# Side-chain swaps in an antibody Fv directed at an AsnC-type helix-turn-helix protein

Target, an HTH asnC-type domain-containing protein from Cerasibacillus (possibly a single domain): MACVNDTQLSGTDKKILAVIKNKALSTEKIAEEVGLPLFKVRSRLRELKSNGYIIEKDSLYQVNPTVNEE

Starting Fv, heavy and light variable domains: VH: DVKLVESGGGLVKLGGSLKLSCAASGFTFSKSIMSWVRQTPEKRLELVATIDNSGDEAYHPDTMKGRFTISRDNAKNTLYLQMSSLKSEDTALYYCARTAPGYSFAFDYWGQGTTLTVSS VL: DVVMTQTPLSLPVSLGDPASISCRSSQSLVSSEGNTYLHWYLQKPGQSPKLLIYKASNRFSGVPDKFSGSGSGTDFTLKISRVEAEDQGVYFCSQHLEGPITFGGGTKLEIK

The predicted pose of the binder on its target:
Amino acid sequence: MACVNDTQLSGTDKKILAVIKNKALSTEKIAEEVGLPLFKVRSRLRELKSNGYIIEKDSLYQVNPTVNEE
Amino acid sequence: DVKLVESGGGLVKLGGSLKLSCAASGFTFSKSIMSWVRQTPEKRLELVATIDNSGDEAYHPDTMKGRFTISRDNAKNTLYLQMSSLKSEDTALYYCARTAPGYSFAFDYWGQGTTLTVSS
Amino acid sequence: DVVMTQTPLSLPVSLGDPASISCRSSQSLVSSEGNTYLHWYLQKPGQSPKLLIYKASNRFSGVPDKFSGSGSGTDFTLKISRVEAEDQGVYFCSQHLEGPITFGGGTKLEIK
């Protein structure tokens, strides 16, 4: 398993990754677009970043360009 | 105008169950994050549950987990709270509240509340 | 959970006098993006809570400019420049940064 698989990602995680698939967004914009509470999005972004799925640049989050998703 | 109307409260015995409803109008309910917030007899406010706009993702604080279930029916513009295994500390006025992303995710509108009394 | 502490719990004020309410959080309410997720609500007698101030210092729609919020980090203040009868009620601070959302214990403002 060289890549992250779907069994490690929650439904919330998948929604977040889809929203930032081709763009970088702030926490508030992500939460607004996915229709999720701010505190929940914040918690998931911390985990996604810690696990290497996303990166933060200038307070915007984007999918880590070195991660392959299927 | 935004309007939230809670109903379904009443007197319930310890260990009992009850389902609350909140009828929403005056806004696009299916695009809004919704919450239940309760006010105890001591007037303290506590989050009970939050649900995303689609109803797929719910959050319950640890003290409510397993006993309370938030849900929604976007076709009926209605928010629900299923409560079970009720305890005396669940006696409260239960509010339905809308989250406003444009106001930094504050609760910009609250209903009038419905009262749950849990008898010992 | 983030603990929100309000002082005073009871605030009797003479008509026309200023009032000041304190709210302290057990941890910073500032996001990594620099936003402060501290909100104030007013619950007038017999009514549900209503949003008063969002993001520490911004008045909600229709709120008079006699209400002002300030503070940063963990210490916050709500001020009312001239208290009138319609300002009576319970004021709650709340943090919306971390789950679960938590509220202060409330400050009951009343005309003495």

The site centered on target G35, L36, P37, L38 and F39, a nonpolar stretch running from a loop into a helix. Basic target residues K15, K40, R42 and R46 bordered it, as did acidic E28 and E32. The heavy chain covered most of this stretch, while the light chain reached target T27, E28, L38, F39 and the arginines. Residues were numbered sequentially along each chain rather than by an antibody convention.

All structures and binding outcomes described here came from computation, not from measurement. Each trial was made on, and compared with, the best design up to that point, termed the baseline.

## Trial 1: heavy D52S

Heavy D52S was predicted to improve binding. In CDR-H2, the aspartate had formed a salt bridge with target K15 and rested against target L36; serine kept only the leucine contact. The lost bridge did not explain a gain, but neighboring heavy D56 also paired with K15, and a small neutral residue may have eased charge crowding beside a nonpolar surface. The swap entered the baseline.

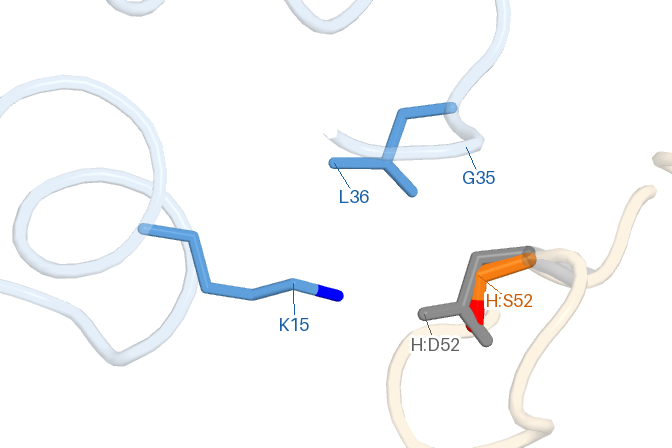
Heavy D52S with target K15, G35 and L36; in all close-ups the old side chain is gray, the new one orange and the target blue. In every panel, a dashed line is a polar contact in that particular model; the description keeps to bonds found in a majority of the models.

## Trial 2: heavy I33L and light S32V

The pair heavy I33L and light S32V ranked level with the baseline. Leucine in CDR-H1 covered target G35, L36 and P37 as isoleucine had. Valine in CDR-L1, like serine, only grazed target E56, S59 and Y61, and no longer reached R42. Heavy F105 lost contact with target E32. The similar packing fitted the neutral result, and neither swap was kept.

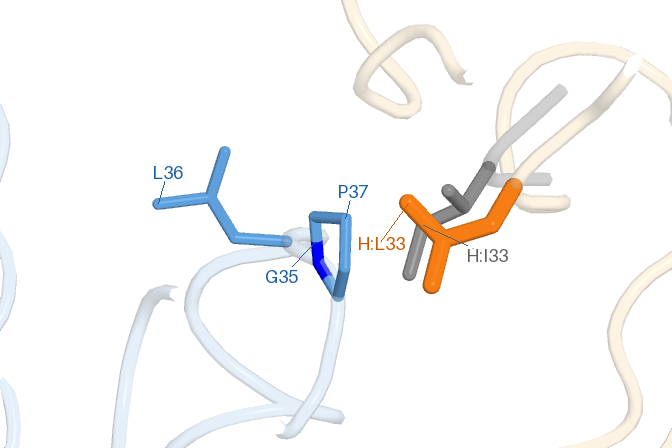
Heavy I33L beside target G35, L36 and P37.

## Trial 3: heavy I33N

With heavy I33N, the design ranked worse. Asparagine retained target P37 but lost the contacts isoleucine had made with G35 and L36, and heavy F105 lost target E32. A polar amide was probably a poor cover for this nonpolar loop, so isoleucine stayed.

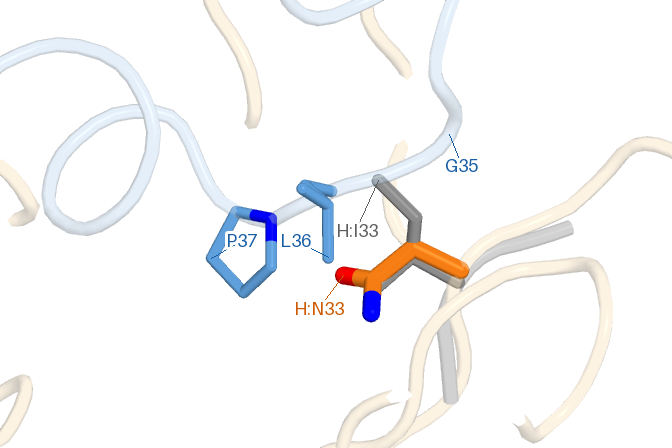
Heavy I33N against the loop of target G35, L36 and P37.

## Trial 4: heavy P101V

No appreciable change in binding was predicted for heavy P101V. Valine in CDR-H3 lay against target E32 just as proline had, suggesting that either compact nonpolar residue would serve. Elsewhere, light S32 gained a hydrogen bond to target E56, while heavy F105 lost target E32. The baseline retained proline.

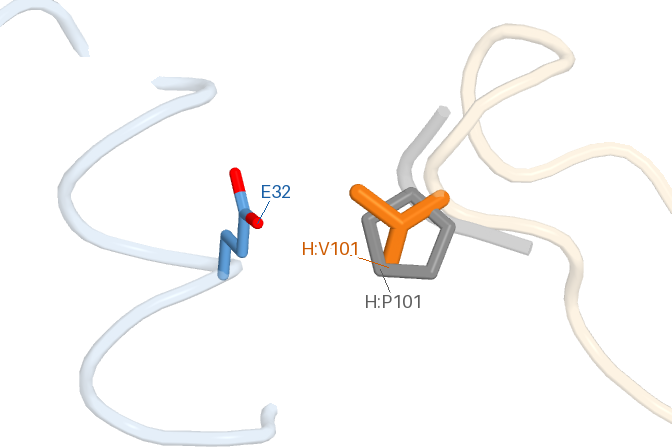
Heavy P101V next to target E32.

## Trial 5: heavy E57Q and light Y37R

Together, heavy E57Q and light Y37R were predicted to impair binding severely. The CDR-H2 glutamate had hydrogen-bonded to target T12 and touched L36; the CDR-L1 tyrosine had hydrogen-bonded to target E28 and packed against E28 and L38. The variant could not be placed reliably on the target. Removing an acid near target K40 or putting a charge against L38 could each have been responsible. Both swaps were discarded.

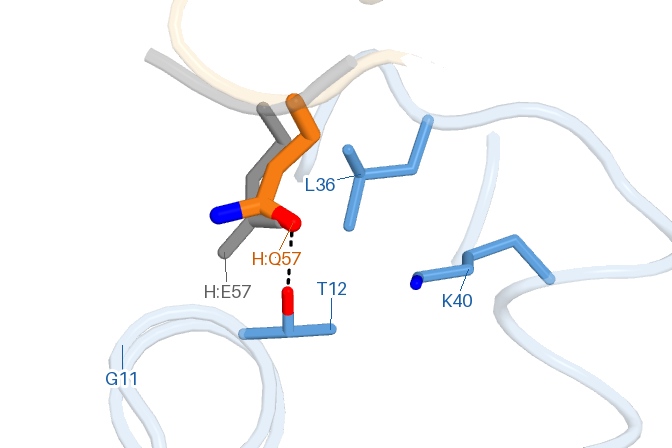
Heavy E57Q with target G11, T12, L36 and K40.

## Trial 6: heavy S52Y and light E98D

A design carrying heavy S52Y and light E98D ranked far worse. Serine had sat against target L36, and the CDR-L3 glutamate had formed a salt bridge with target R42. No dependable binding arrangement emerged for the variant. Tyrosine may have been too bulky, or aspartate too short, but the trial did not separate these effects. Neither was retained.

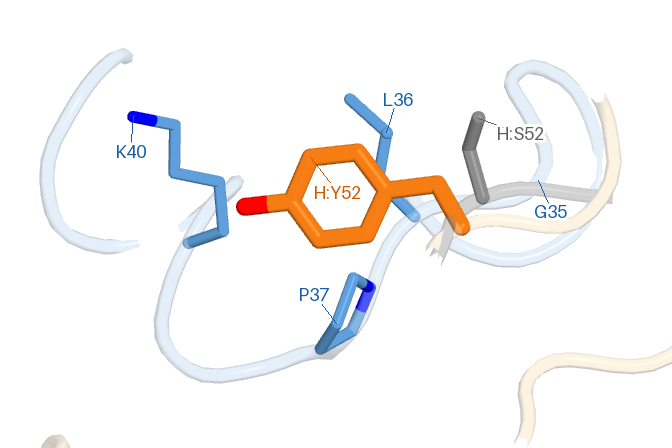
Heavy S52Y near target G35, L36, P37 and K40.

## Trial 7: light E98Q

Light E98Q left predicted binding essentially unchanged. The neutral amide gave up the salt bridge to target R42 and only brushed target F39 and R42. The bridge thus appeared to contribute little, perhaps because charged groups pay for pairing by shedding water. Glutamate remained in the baseline.

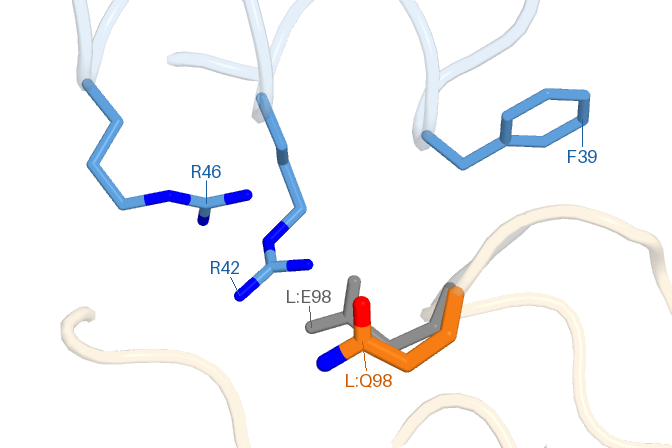
Light E98Q with target F39, R42 and R46.

## Trial 8: heavy Y59R

Heavy Y59R ranked far below the baseline. Both tyrosine and arginine at this CDR-H2 position packed against target F39, so the contacts alone did not account for the drop. An aromatic ring was plausibly a better partner for phenylalanine than a flexible cation on this basic face. The swap was rejected.

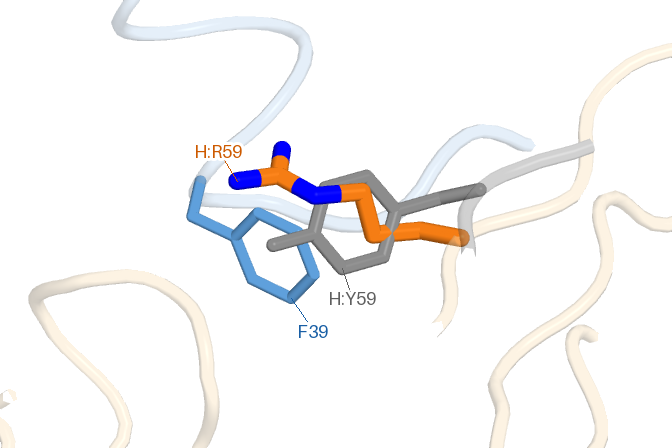
Heavy Y59R against target F39.

## Trial 9: heavy E57D

Shortening the acid through heavy E57D was predicted to improve binding. Aspartate preserved the hydrogen bond to target T12 and the contact with L36, and added a salt bridge to K40. Heavy S54 also gained a hydrogen bond to target K15. Glutamate had reached K40 in the starting design, so the advantage may have lain in holding that arrangement with a less flexible side chain. This variant became the baseline.

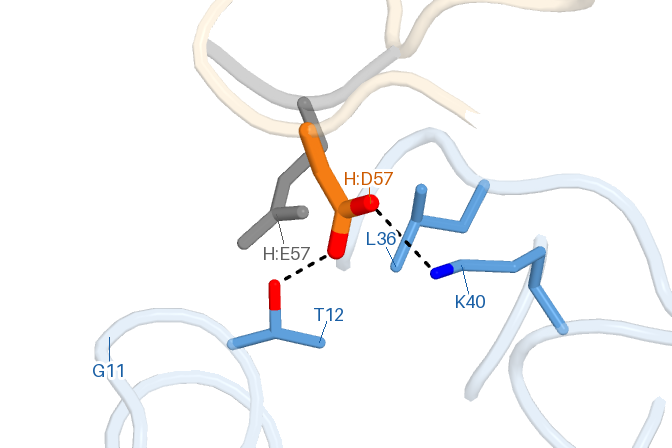
Heavy E57D among target G11, T12, L36 and K40.

## Trial 10: heavy I33V and heavy A58P

The combination of heavy I33V and heavy A58P ranked better. Valine covered target G35, L36 and P37 as isoleucine had, and proline, like alanine, only skirted target K40. Heavy F105 lost a contact with target P37. These contacts offered no clear explanation; valine may have fitted more closely, or proline may have stiffened CDR-H2. Both were carried forward, with neither credited alone.

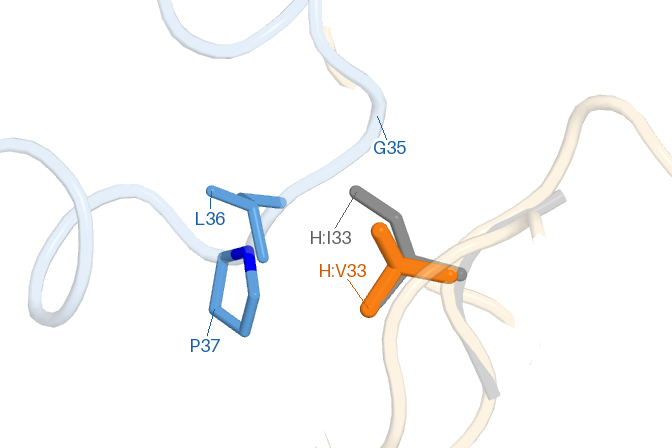
Heavy I33V facing target G35, L36 and P37.

## Trial 11: heavy V33I and heavy D57E

Restoring the longer residues with heavy V33I and heavy D57E was predicted to impair binding. Isoleucine touched the same target loop residues as valine. Glutamate kept the contacts with target T12, L36 and K40 and even added a hydrogen bond to the T12 backbone. The extra bond did not bring a better rank, and the result agreed with the preference for aspartate in trial 9, although isoleucine could also have contributed. The baseline stood.

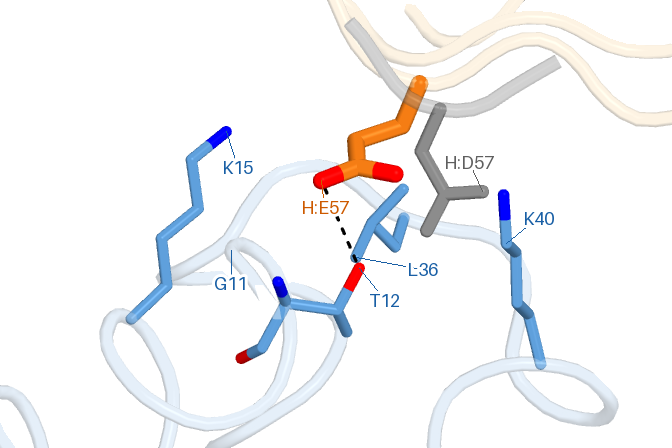
Heavy D57E with target G11, T12, K15, L36 and K40.

## Trial 12: light S32F

Light S32F ranked about the same as the baseline. Phenylalanine packed against target E56, S59 and Y61, which serine had scarcely reached. However, adjacent light E33 lost its packing against target T27 and its hydrogen bond to that residue's backbone. The gain and loss may have canceled, and serine was retained.

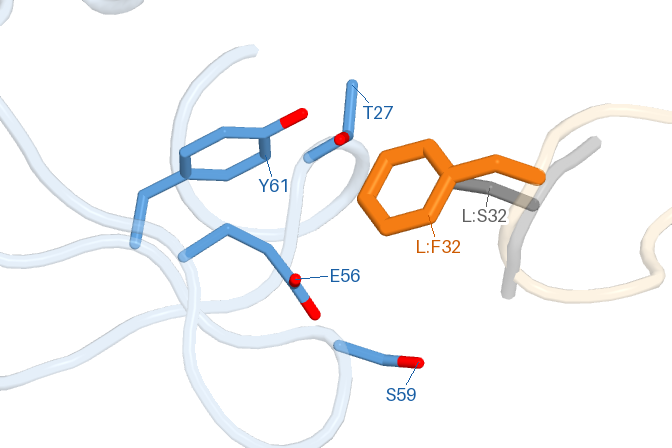
Light S32F near target T27, E56, S59 and Y61.

## Trial 13: heavy F105Y and light S32Y

A large impairment of binding was predicted for heavy F105Y with light S32Y. The CDR-H3 phenylalanine had packed against target E28, A31, E32 and L38. Tyrosine traded the E32 packing for hydrogen bonds to the E28 and E32 backbone, while light Y32 stayed peripheral, as serine had. Light N35 gained a hydrogen bond to target E28, but heavy T50, heavy P101 and light E33 lost packing against target P37, E32 and T27, respectively.

Since an aromatic ring at light 32 had been tolerated, the added hydroxyl at heavy 105 was the likelier cause, perhaps by displacing nearby packing. It was not tested alone, and both swaps were dropped.

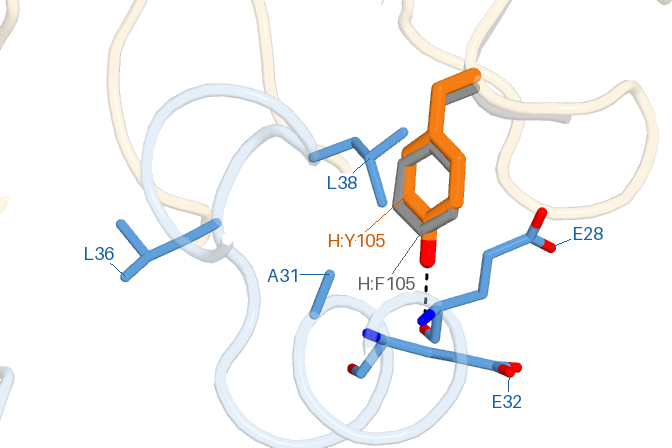
Heavy F105Y with target E28, A31, E32, L36 and L38.

## Trial 14: heavy T50R

Heavy T50R was predicted to impair binding greatly. Threonine in CDR-H2 had fitted against target P37 and F39, whereas the arginine variant yielded no credible model of the complex. A long, charged side chain probably could not be accommodated against these nonpolar rings. Threonine stayed.

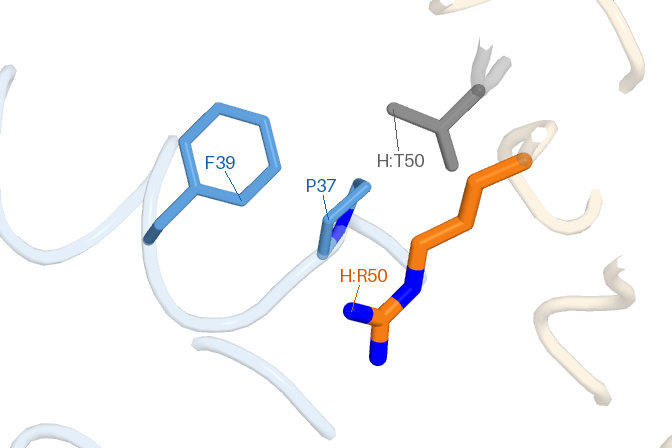
Heavy T50R beside target P37 and F39.

## Trial 15: heavy P58T and light Y37T

Introducing heavy P58T and light Y37T gave a design that ranked worse. Heavy 58 remained marginal to target K40. Light T37 kept target L38 but lost tyrosine's hydrogen bond and packing with target E28. Light E33 also lost its bond to the target T27 backbone and lay near the like-charged target E56. The contacts pointed toward the lost tyrosine, though removing proline may also have mattered. Neither swap was adopted.

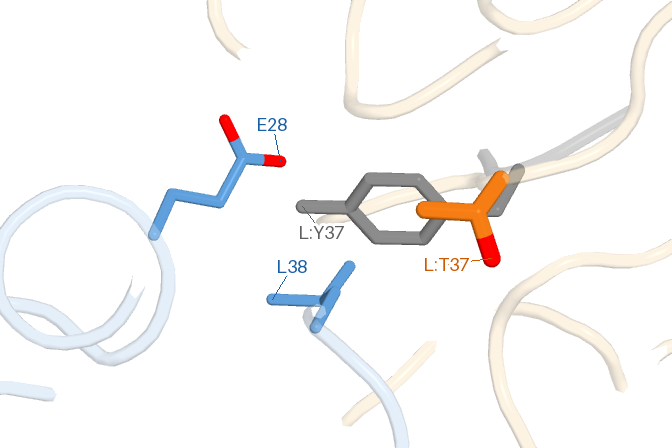
Light Y37T with target E28 and L38.

## Trial 16: heavy T50Y and heavy P101R

Heavy T50Y combined with heavy P101R ranked far worse. Threonine had contacted target P37 and F39, and proline target E32; the variant's position on the target was too uncertain to assign contacts. Crowding at heavy 50 would fit trial 14, but arginine at heavy 101 could also have interfered, despite the nearby acid. The baseline was unchanged.

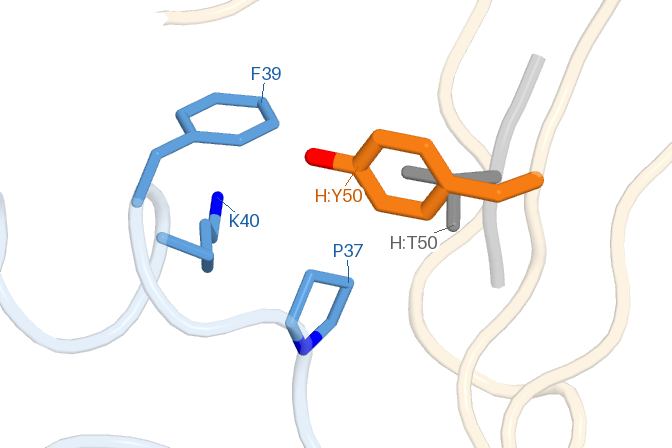
Heavy T50Y near target P37, F39 and K40.

## Trial 17: heavy Y59R

Applied to the updated baseline, heavy Y59R was predicted to impair binding. Arginine kept tyrosine's contact with target F39 but also pressed against the positively charged K40. Heavy D57 lost its hydrogen bond to target T12, and light E98 its salt bridge to target R46. Charge repulsion was a plausible contributor, consistent with trial 8, and tyrosine was kept.

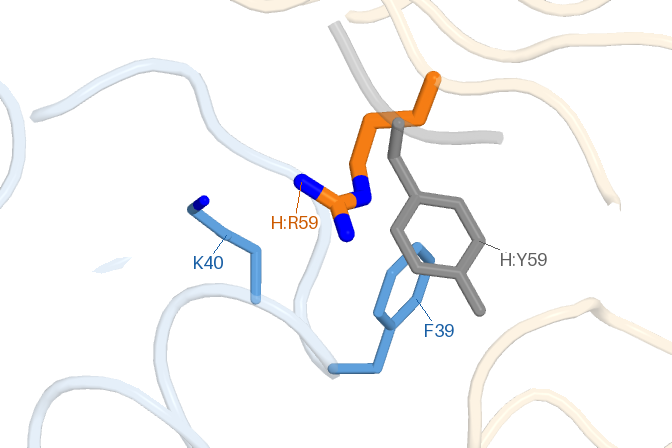
Heavy Y59R with target F39 and K40.

## Final design and target preferences

The best design was that of trial 10, carrying heavy I33V, D52S, E57D and A58P with an unaltered light chain. It ranked far better than the start, and its interface was predicted with confidence.

Final Fv: VH: DVKLVESGGGLVKLGGSLKLSCAASGFTFSKSVMSWVRQTPEKRLELVATISNSGDDPYHPDTMKGRFTISRDNAKNTLYLQMSSLKSEDTALYYCARTAPGYSFAFDYWGQGTTLTVSS VL: DVVMTQTPLSLPVSLGDPASISCRSSQSLVSSEGNTYLHWYLQKPGQSPKLLIYKASNRFSGVPDKFSGSGSGTDFTLKISRVEAEDQGVYFCSQHLEGPITFGGGTKLEIK

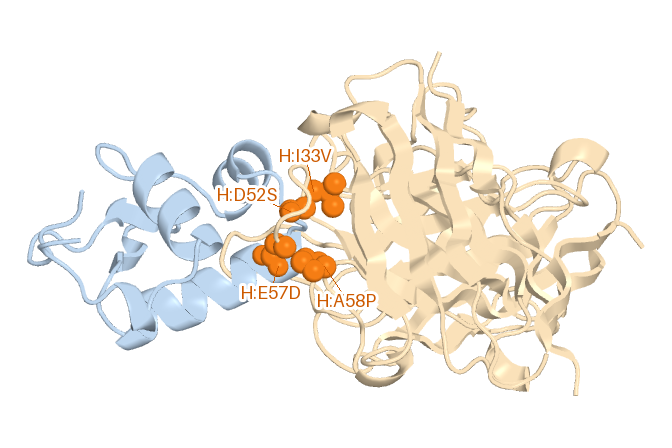
The final complex, with the target pale blue, the Fv pale orange and side chains differing from the start as orange spheres.

The predictions favored a close, largely nonpolar fit over target G35 to F39: an aliphatic residue at heavy 33, small residues at heavy 50 and 52, and tyrosine at heavy 59 against F39. Heavy F105 and light Y37 covered target E28 and L38 and appeared worth preserving, although each was changed only alongside another swap. Proline or valine served at heavy 101. Untested contacts included the backbone bond of heavy N53 to target G35 and light I101 against target F39.

At the rim, the predictions favored aspartate at heavy 57 for target T12 and K40, while heavy D56 paired with target K15. Light 32 and the charge at light 98 mattered little. They disfavored asparagine at heavy 33, arginine at heavy 50 or 59 and, less certainly, tyrosine at heavy 50, 52 or 105. Overall, the predicted preference was for side chains of suitable size and polarity, and an added hydrogen bond or salt bridge did not ensure a better rank.